The target is a YncE family protein from Flavobacteriales.

Target sequence: MTKIYIANSFGNKDKVIFIIDNQKIYSVNSFGNKDKVVLIIDNQKIYTANSFGNNNKMILIIDGQKVYSANSFGNKDKIVLVIDGQKVHSANSFGNKNKVLFIIDNQKIYTANSFGNKDKCILINDGVYSLPELIACLSRISTF

Starting nanobody (VHH), numbered sequentially along the chain: EVQLVESGGGLVQAGGSLRLSCVASGIDIPPAKLAWYRQPPGNERDWVATINIIKTEYADSVKGRFTVSRDNAKNTLYLQMNSLEPEDTATYYCWDEDDEIWGQGTLVTVSS

Predicted complex (target, then binder):
């Protein structure tokens, strides 16, 4: 079980905003504990969750270093992210790396400036997570 | 369940200012991805501004005049509208992108 904190302006943990537990992303109640399942990871695919905590709509498909949106049939649509080491890039219209959106450094996730370097620390984790679990959390805080 | 409740609309003279509020329940701000839209009388809803934990973006028609902010302790999103013009007359809505939930709207009327 891994807690995801929003970072304060000093780059330190503020409040818990997600909990990752066994390929599920939970929202968090006012006590900092699990509330409801918001996303589910299953076999490199990311789904929204229905009110019963089960798979609803497939939204993302991870294939190697590329993250695709999913169409209404549950198949790959367009490439939305490209992962390169510690950097998470947007994708251009050909599906190749565009600008750096996020930088992962140990337990901290940063936005990137226009030069592709760390800007602001936005998230801090207190444990391990898979790449799909990371991408799921990023999809809840940003549109790509 | 997610609910968004807008308030602060009313009648204001051109050149005036108004601050709208959107109180959220069932989700937290942050990390929610929220937006302001407006629907002028007899027209479709137009995007006004978006806020998430990373950035704020504005439609060109309101840039420099409108400011989005939030109060995390009150779980409330704000739209500060300055230098209002008659063409800003609309019902203003708060929108939750992930849950696809609209608020009920609050009417802003700008008189000339």
């Amino acid at each position: 079980m891994t807690k995801i904190y929003i970072a304060n302006s000093f780059g330190n943990k503020d409040k818990v905003i997600f909990i990752i537990d066994n390929q599920k992303i939970y929202s968090v109640n006012s006590f900092g504990n699990k509330d409801k399942v918001v996303l589910i990871i299953d076999n490199q695919k990311i789904y929204t969750a229905n009110s019963f905590g089960n798979n609803n709509k497939m939204i993302l498909i991870i294939d190697g270093q590329k993250v695709y949106s999913a169409n209404s049939f549950g198949n790959k649509d367009k490439i939305v992210l490209v992962i390169d080491g510690q950097k998470v890039h947007s994708a251009n219209s050909f599906g190749n790396k565009n600008k750096v959106l996020f930088i992962i450094d140990n337990q901290k996730i940063y936005t990137a400036n226009s030069f592709g370097n760390k800007d602001k620390c936005i998230l801090i984790n207190d444990g391990v997570y898979s790449l799909p679990e990371l991408i799921a959390c990023l999809s809840r805080i940003s549109t790509f | 369940e997610v609910q968004l409740v807008e308030s602060g609309g009313g009648l204001v003279q051109a050149g005036g200012s108004l601050r709208l509020s959107c109180v959220a329940s069932g989700i937290d701000i942050p990390p929610a991805k929220l937006a302001w839209y407006r629907q002028p009388p007899g027209n479709e809803r137009d995007w006004v501004a978006t806020i998430n934990i990373i950035k704020t973006e504005y439609a060109d028609s309101v840039k420099g005049r409108f400011t989005v902010s939030r109060d995390n302790a009150k779980n409330t999103l704000y739209l500060q509208m300055n230098s209002l013009e008659p063409e800003d007359t609309a019902t203003y809505y708060c929108w939750d992108e992930d849950d696809e939930i609209w608020g009920q709207g609050t009417l802003v009327t700008v008189s000339s």

All structures here are computer models, and each binding outcome is a prediction drawn from a modeled complex, not a measurement.

The first mutant combined P30D and K33Y in the binder's CDR1 and was predicted to be severely damaging. In the starting design, Pro30 rested against target Ile6 and Lys15. Lys33 lay along target Arg140, Ile141 and Ser142 and hydrogen-bonded to the backbone of Ser139 and Ser142. The mutant had no reliable pose, so its contacts were unknown, but a bulky tyrosine may be a poor substitute for a flexible chain tipped with an amine.

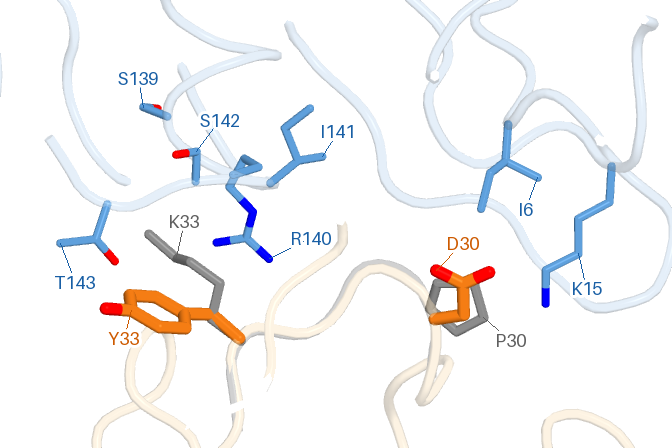
K33Y and P30D overlaid on the earlier pose near target Ile6, Lys15 and Ser139 to Thr143, with old side chains gray, new ones orange and target residues blue. Dashes in these pictures mark polar contacts in a single prediction; a bond that most other predictions lack is treated as absent in the text.

P30Y, K33N and I53W together were also predicted to be highly damaging. Ile53, in CDR2, had nestled against the nonpolar target residues Ile6 and Ile141. Tryptophan may have been too large there, and asparagine lacks lysine's reach, but no dependable complex emerged to test either idea.

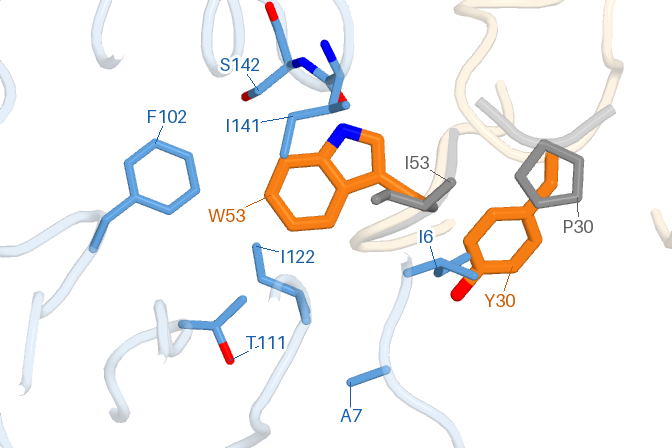
I53W and P30Y overlaid on the earlier pose near target Ile6, Phe102, Ile122 and Ile141.

For D28P, K33S and N52G, the prediction was again heavy damage. Binder Asp28 had only grazed target Val28, and binder Asn52 had only brushed Ile141 and Ser142. The binding mode became uncertain, with Lys33 the likeliest cause because it had the most contacts to lose.

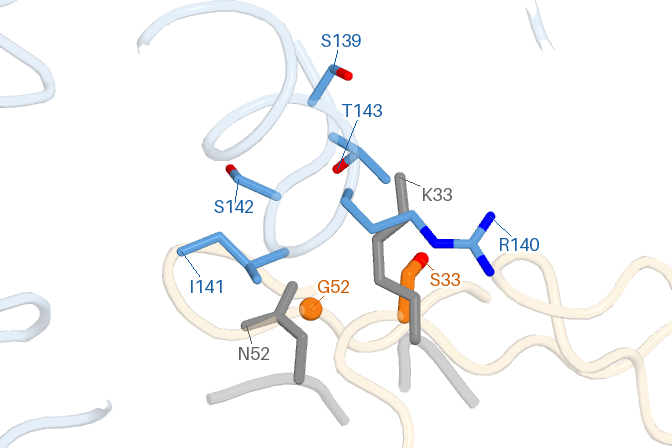
K33S and N52G beside target Ser139 to Thr143.

Pairing P30M with K33M was predicted to be very damaging. Methionine resembles lysine's greasy stem but lacks its charged amine. The absence of a credible pose suggested that the stem alone was insufficient, although losing Pro30 may have contributed.

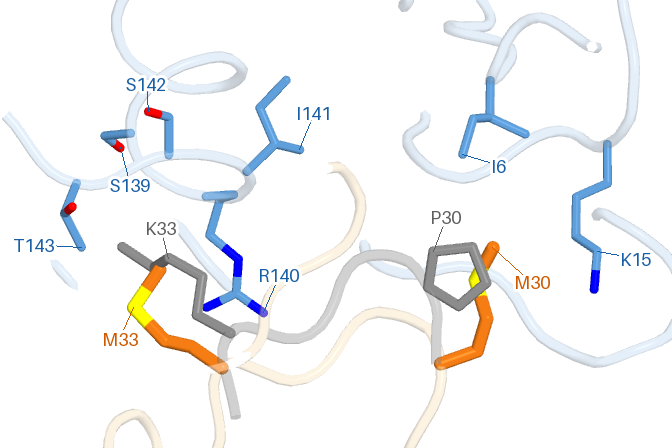
K33M and P30M with target Ile6, Lys15 and Ser139 to Thr143.

N52D and I54M, both in CDR2, were predicted to be advantageous. Asp52 made firmer contact than asparagine had, pressing against target Ser142 and hydrogen-bonding to the backbone of Thr143, a role suited to a carboxylate. Met54 kept isoleucine's contacts with target Phe102 and Thr111, and traded Ile122 and Ser142 for Leu101. In CDR1, Asp28 gained a salt bridge to target Lys15 while Pro30 lost its packing. Neither mutation could be credited alone, and the pair became the running best.

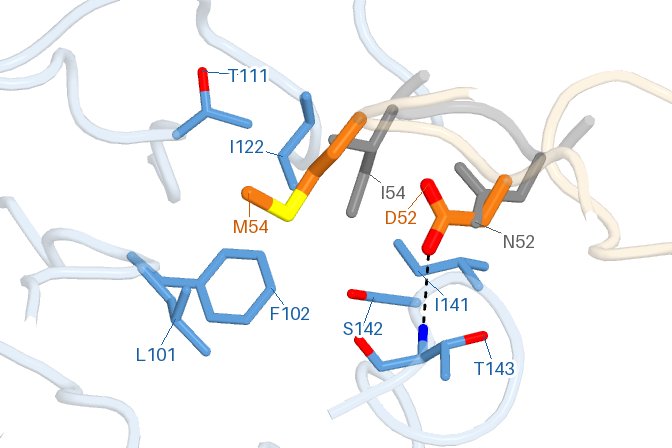
I54M and N52D among target Leu101, Phe102, Thr111, Ser142 and Thr143.

Adding K33R and K55N was predicted to be strongly damaging. In the running best, binder Lys33 bonded to the backbone of target Ser139 and Ser142, and binder Lys55 to that of Thr143. The mutant could not be placed reliably. Arginine's broad tip may have fitted poorly despite keeping the charge, or asparagine may have been too short at position 55.

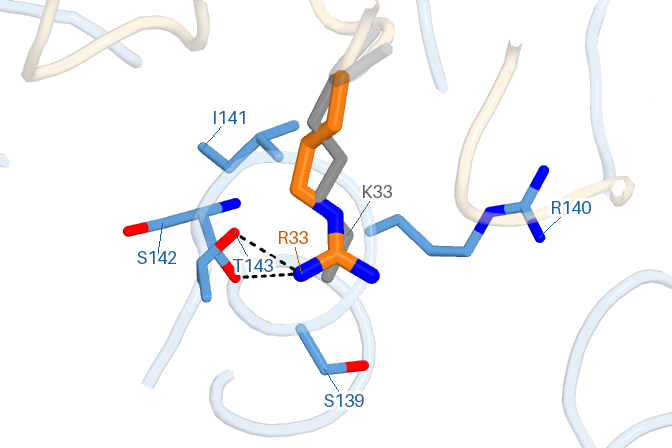
K33R next to target Ser139 to Thr143.

A32E with I53V gave a mutant predicted to be badly damaging. Binder Ala32 had sat at the edge of target Arg140, while Ile53 now packed against Ile122 and Ile141 and shared a backbone hydrogen bond with the latter. No trustworthy pose was found. Valine may have underfilled the nonpolar site, or glutamate may have crowded a space suited to alanine.

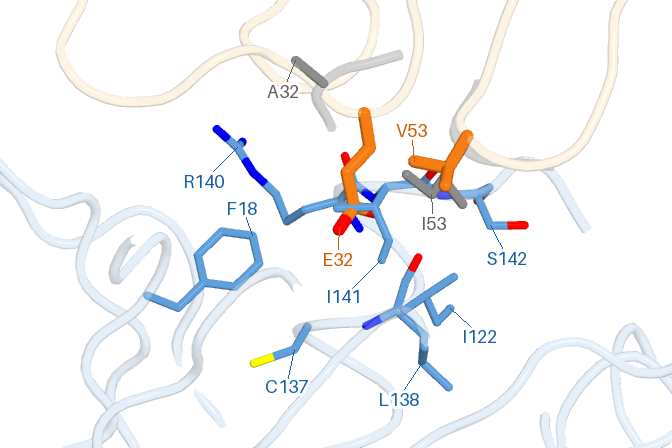
I53V and A32E overlaid on the earlier pose near target Phe18, Ile122, Arg140 and Ile141.

The combination of D28P, M54V and D98N was predicted to be advantageous. Pro28 gave up the salt bridge to target Lys15 and made no lasting contact, but binder Pro30 returned to target Ile6 and Pro31 to Phe18. The compact Val54 touched target Phe102 and Ser142, releasing Leu101 and Thr111. In CDR3, Asn98 stayed against target Arg140 and added a hydrogen bond to its backbone, plausibly because an amide can donate one where aspartate cannot. Although binder Lys33 and Asp52 each lost a bond to the target backbone, this mutant became the running best. Its gain also suggested that D28P had not caused the earlier setback.

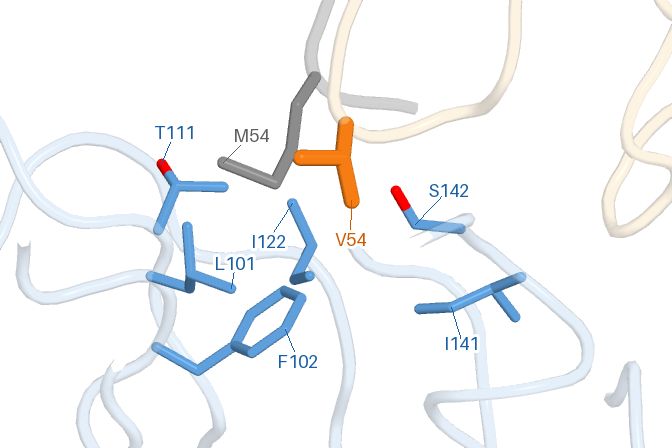
M54V near target Leu101, Phe102, Thr111 and Ser142.

I53L and E97M were predicted to be advantageous as well. Leu53 kept isoleucine's packing against target Ile6 and Ile141 and restored the backbone hydrogen bond with Ile141. Met97, in CDR3, surrendered glutamate's hydrogen bond to target Thr143 and hardly reached it. Along CDR2, Asp52 regained the target's Thr143 backbone, Lys55 bonded to Ser142, and Val54 shifted from Phe102 to Thr111. Leucine's different branching may have seated the loop better, though its effect was not separated from methionine's. Both mutations entered the running best.

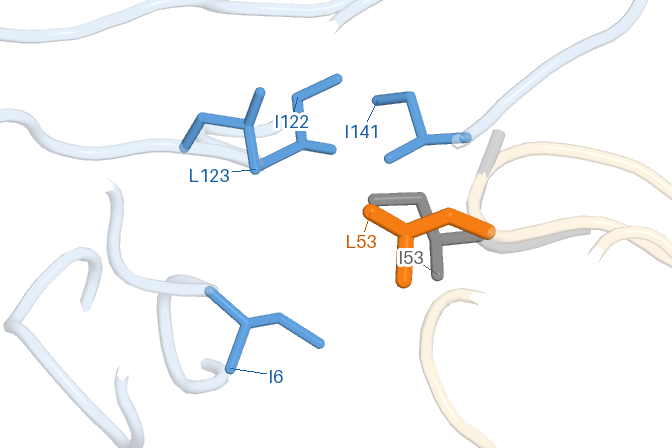
I53L with target Ile6, Ile122, Leu123 and Ile141.

The CDR3 mutations N98I and D99Q were predicted to be severely damaging. Ile98 still leaned on target Arg140 but lacked asparagine's bond to its backbone. Neutral Gln99 lost aspartate's salt bridge to the same arginine and scarcely touched it. A new salt bridge between binder Glu100 and target Lys57 did not compensate, which suggested that Arg140 needs polar partners as well as packing.

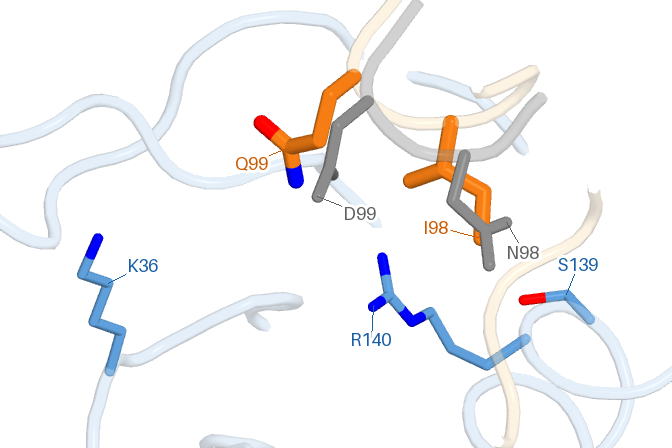
N98I and D99Q near target Lys36, Ser139 and Arg140.

Substantial damage was predicted for I29T with D52L. Binder position 29 remained peripheral, moving from target Lys15 toward Ile17 and Val28. Leucine could not reproduce Asp52's hydrogen bonds to target Ser142 and Thr143, and it made only faint contact. The pose shifted, pulling binder Pro30 off target Ile6 and Lys15, and Pro31 off Ile17. The loss of a polar anchor at position 52 was the likelier explanation.

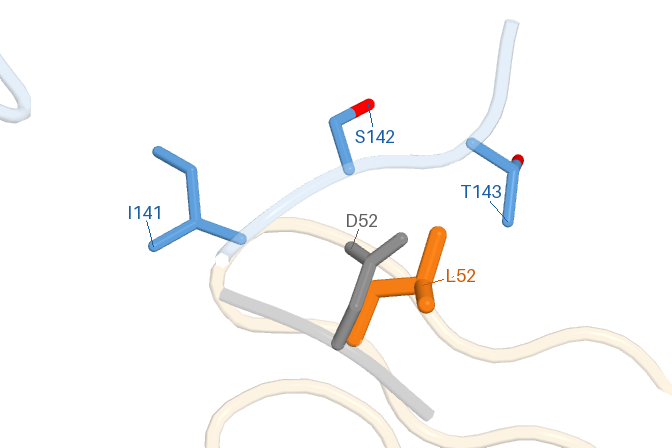
D52L beside target Ile141, Ser142 and Thr143.

I29V, P31L and K33Y, all in CDR1, were predicted to be highly damaging. Binder Ile29 had little contact to lose, but Pro31 had packed against target Ile17 and Phe18, and Lys33 had engaged Ser139 through Ser142. As with every previous replacement of Lys33, the model settled on no convincing pose.

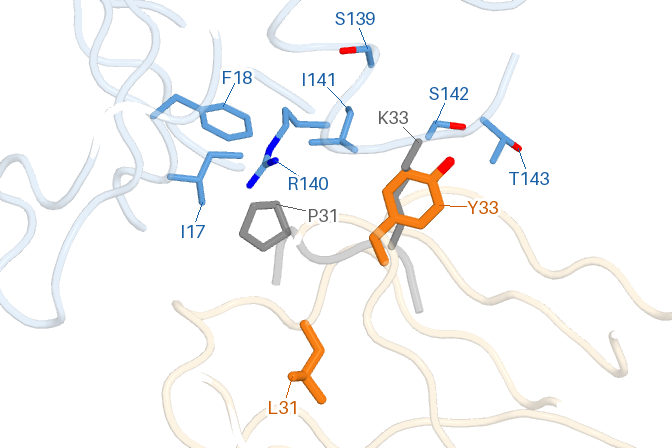
K33Y and P31L with target Ile17, Phe18 and Ser139 to Thr143.

The mutant carrying P28Y and L53T was predicted to be very damaging. Tyr28 reached target Ser30, whereas proline had only skimmed Val28. Thr53 stayed against target Ile141 and even added a hydrogen bond to its backbone, but it no longer reached Ile6. Binder Pro30 and Pro31 also lost packing. A small polar residue probably covered this nonpolar patch poorly, though the tyrosine could have disturbed CDR1 too.

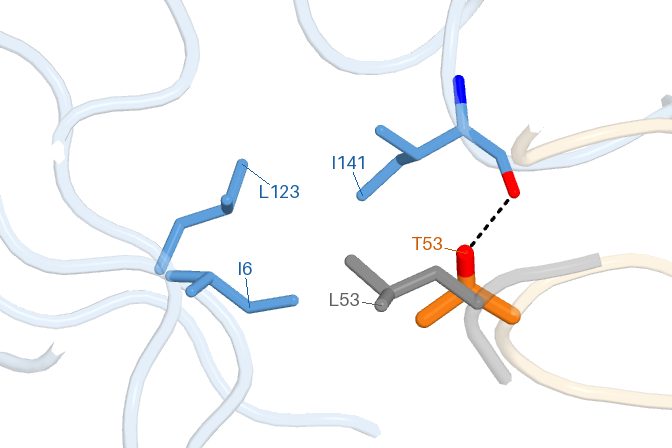
L53T near target Ile6, Leu123 and Ile141.

P30W with P31T was predicted to be damaging, though less drastically. Trp30 kept proline's contacts with target Ile6 and Lys15 and added Ile17, while Thr31 held Ile17 but lost Phe18. The larger side chain thus brought no net benefit, perhaps because the two rigid prolines had helped shape the loop as well as supplying nonpolar surface.

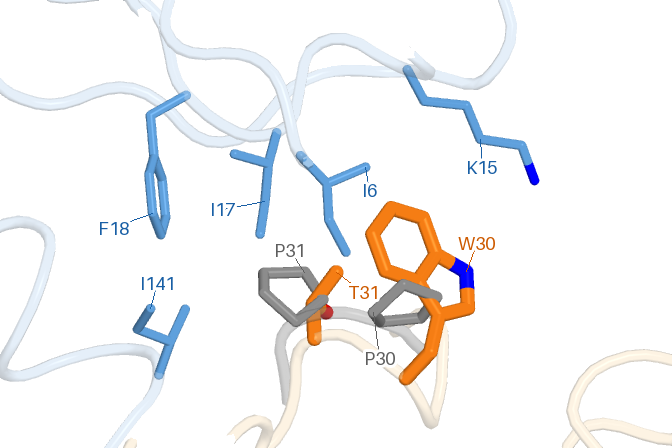
P30W and P31T against target Ile6, Lys15, Ile17 and Phe18.

The reversions D52N and L53I were predicted to be damaging. Asn52 still touched target Ile141 but lost aspartate's hydrogen bonds to Ser142 and Thr143, and binder Lys55 let go of both residues too. Ile53 retained its packing on target Ile6 and Ile141 without the backbone bond. Since isoleucine had made that bond in an earlier design, the polar network probably depended on how the whole loop sat.

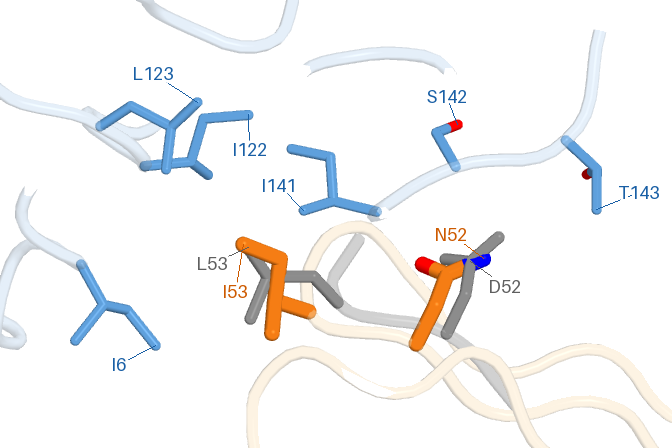
L53I and D52N with target Ile6, Ile141, Ser142 and Thr143.

The best design overall was therefore the one reached with I53L and E97M. It differed from the start by D28P, N52D, I53L, I54V, E97M and D98N, and it was predicted to bind far better, with a confidently modeled interface.

Final sequence: EVQLVESGGGLVQAGGSLRLSCVASGIPIPPAKLAWYRQPPGNERDWVATIDLVKTEYADSVKGRFTVSRDNAKNTLYLQMNSLEPEDTATYYCWDMNDEIWGQGTLVTVSS

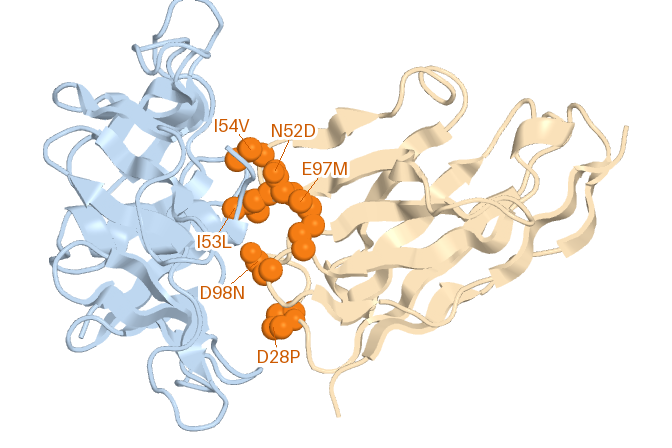
The whole final complex, with the target pale blue, the binder pale orange and the side chains that differ from the start as orange spheres.

Against this target, the predictions favored a binder that grips Ser139 to Thr143, near the end of the chain, largely through its backbone. Binder Lys33 supplied a long stem to lie along this stretch and an amine to bond to Ser139. Asp52 and Lys55 provided hydrogen bonds to target Ser142 and Thr143. In CDR3, the amide of Asn98 and the acid of Asp99 together held target Arg140.

Beside these polar anchors, the predictions favored modest nonpolar side chains on the target's strands: Pro30 against Ile6 and Lys15, Pro31 against Ile17 and Phe18, and Val54 against Thr111 and Ile122. Leu53 linked the two regions by touching both target Ile6 and Ile141. Binder positions 28 and 97 contributed little direct contact in the final design.

The predictions disfavored replacing Lys33 or the prolines at 30 and 31, removing the acid at 52, putting a smaller, polar or very bulky residue at 53, and stripping target Arg140 of its polar partners. Because every mutant carried several mutations, these preferences are inferences from combinations.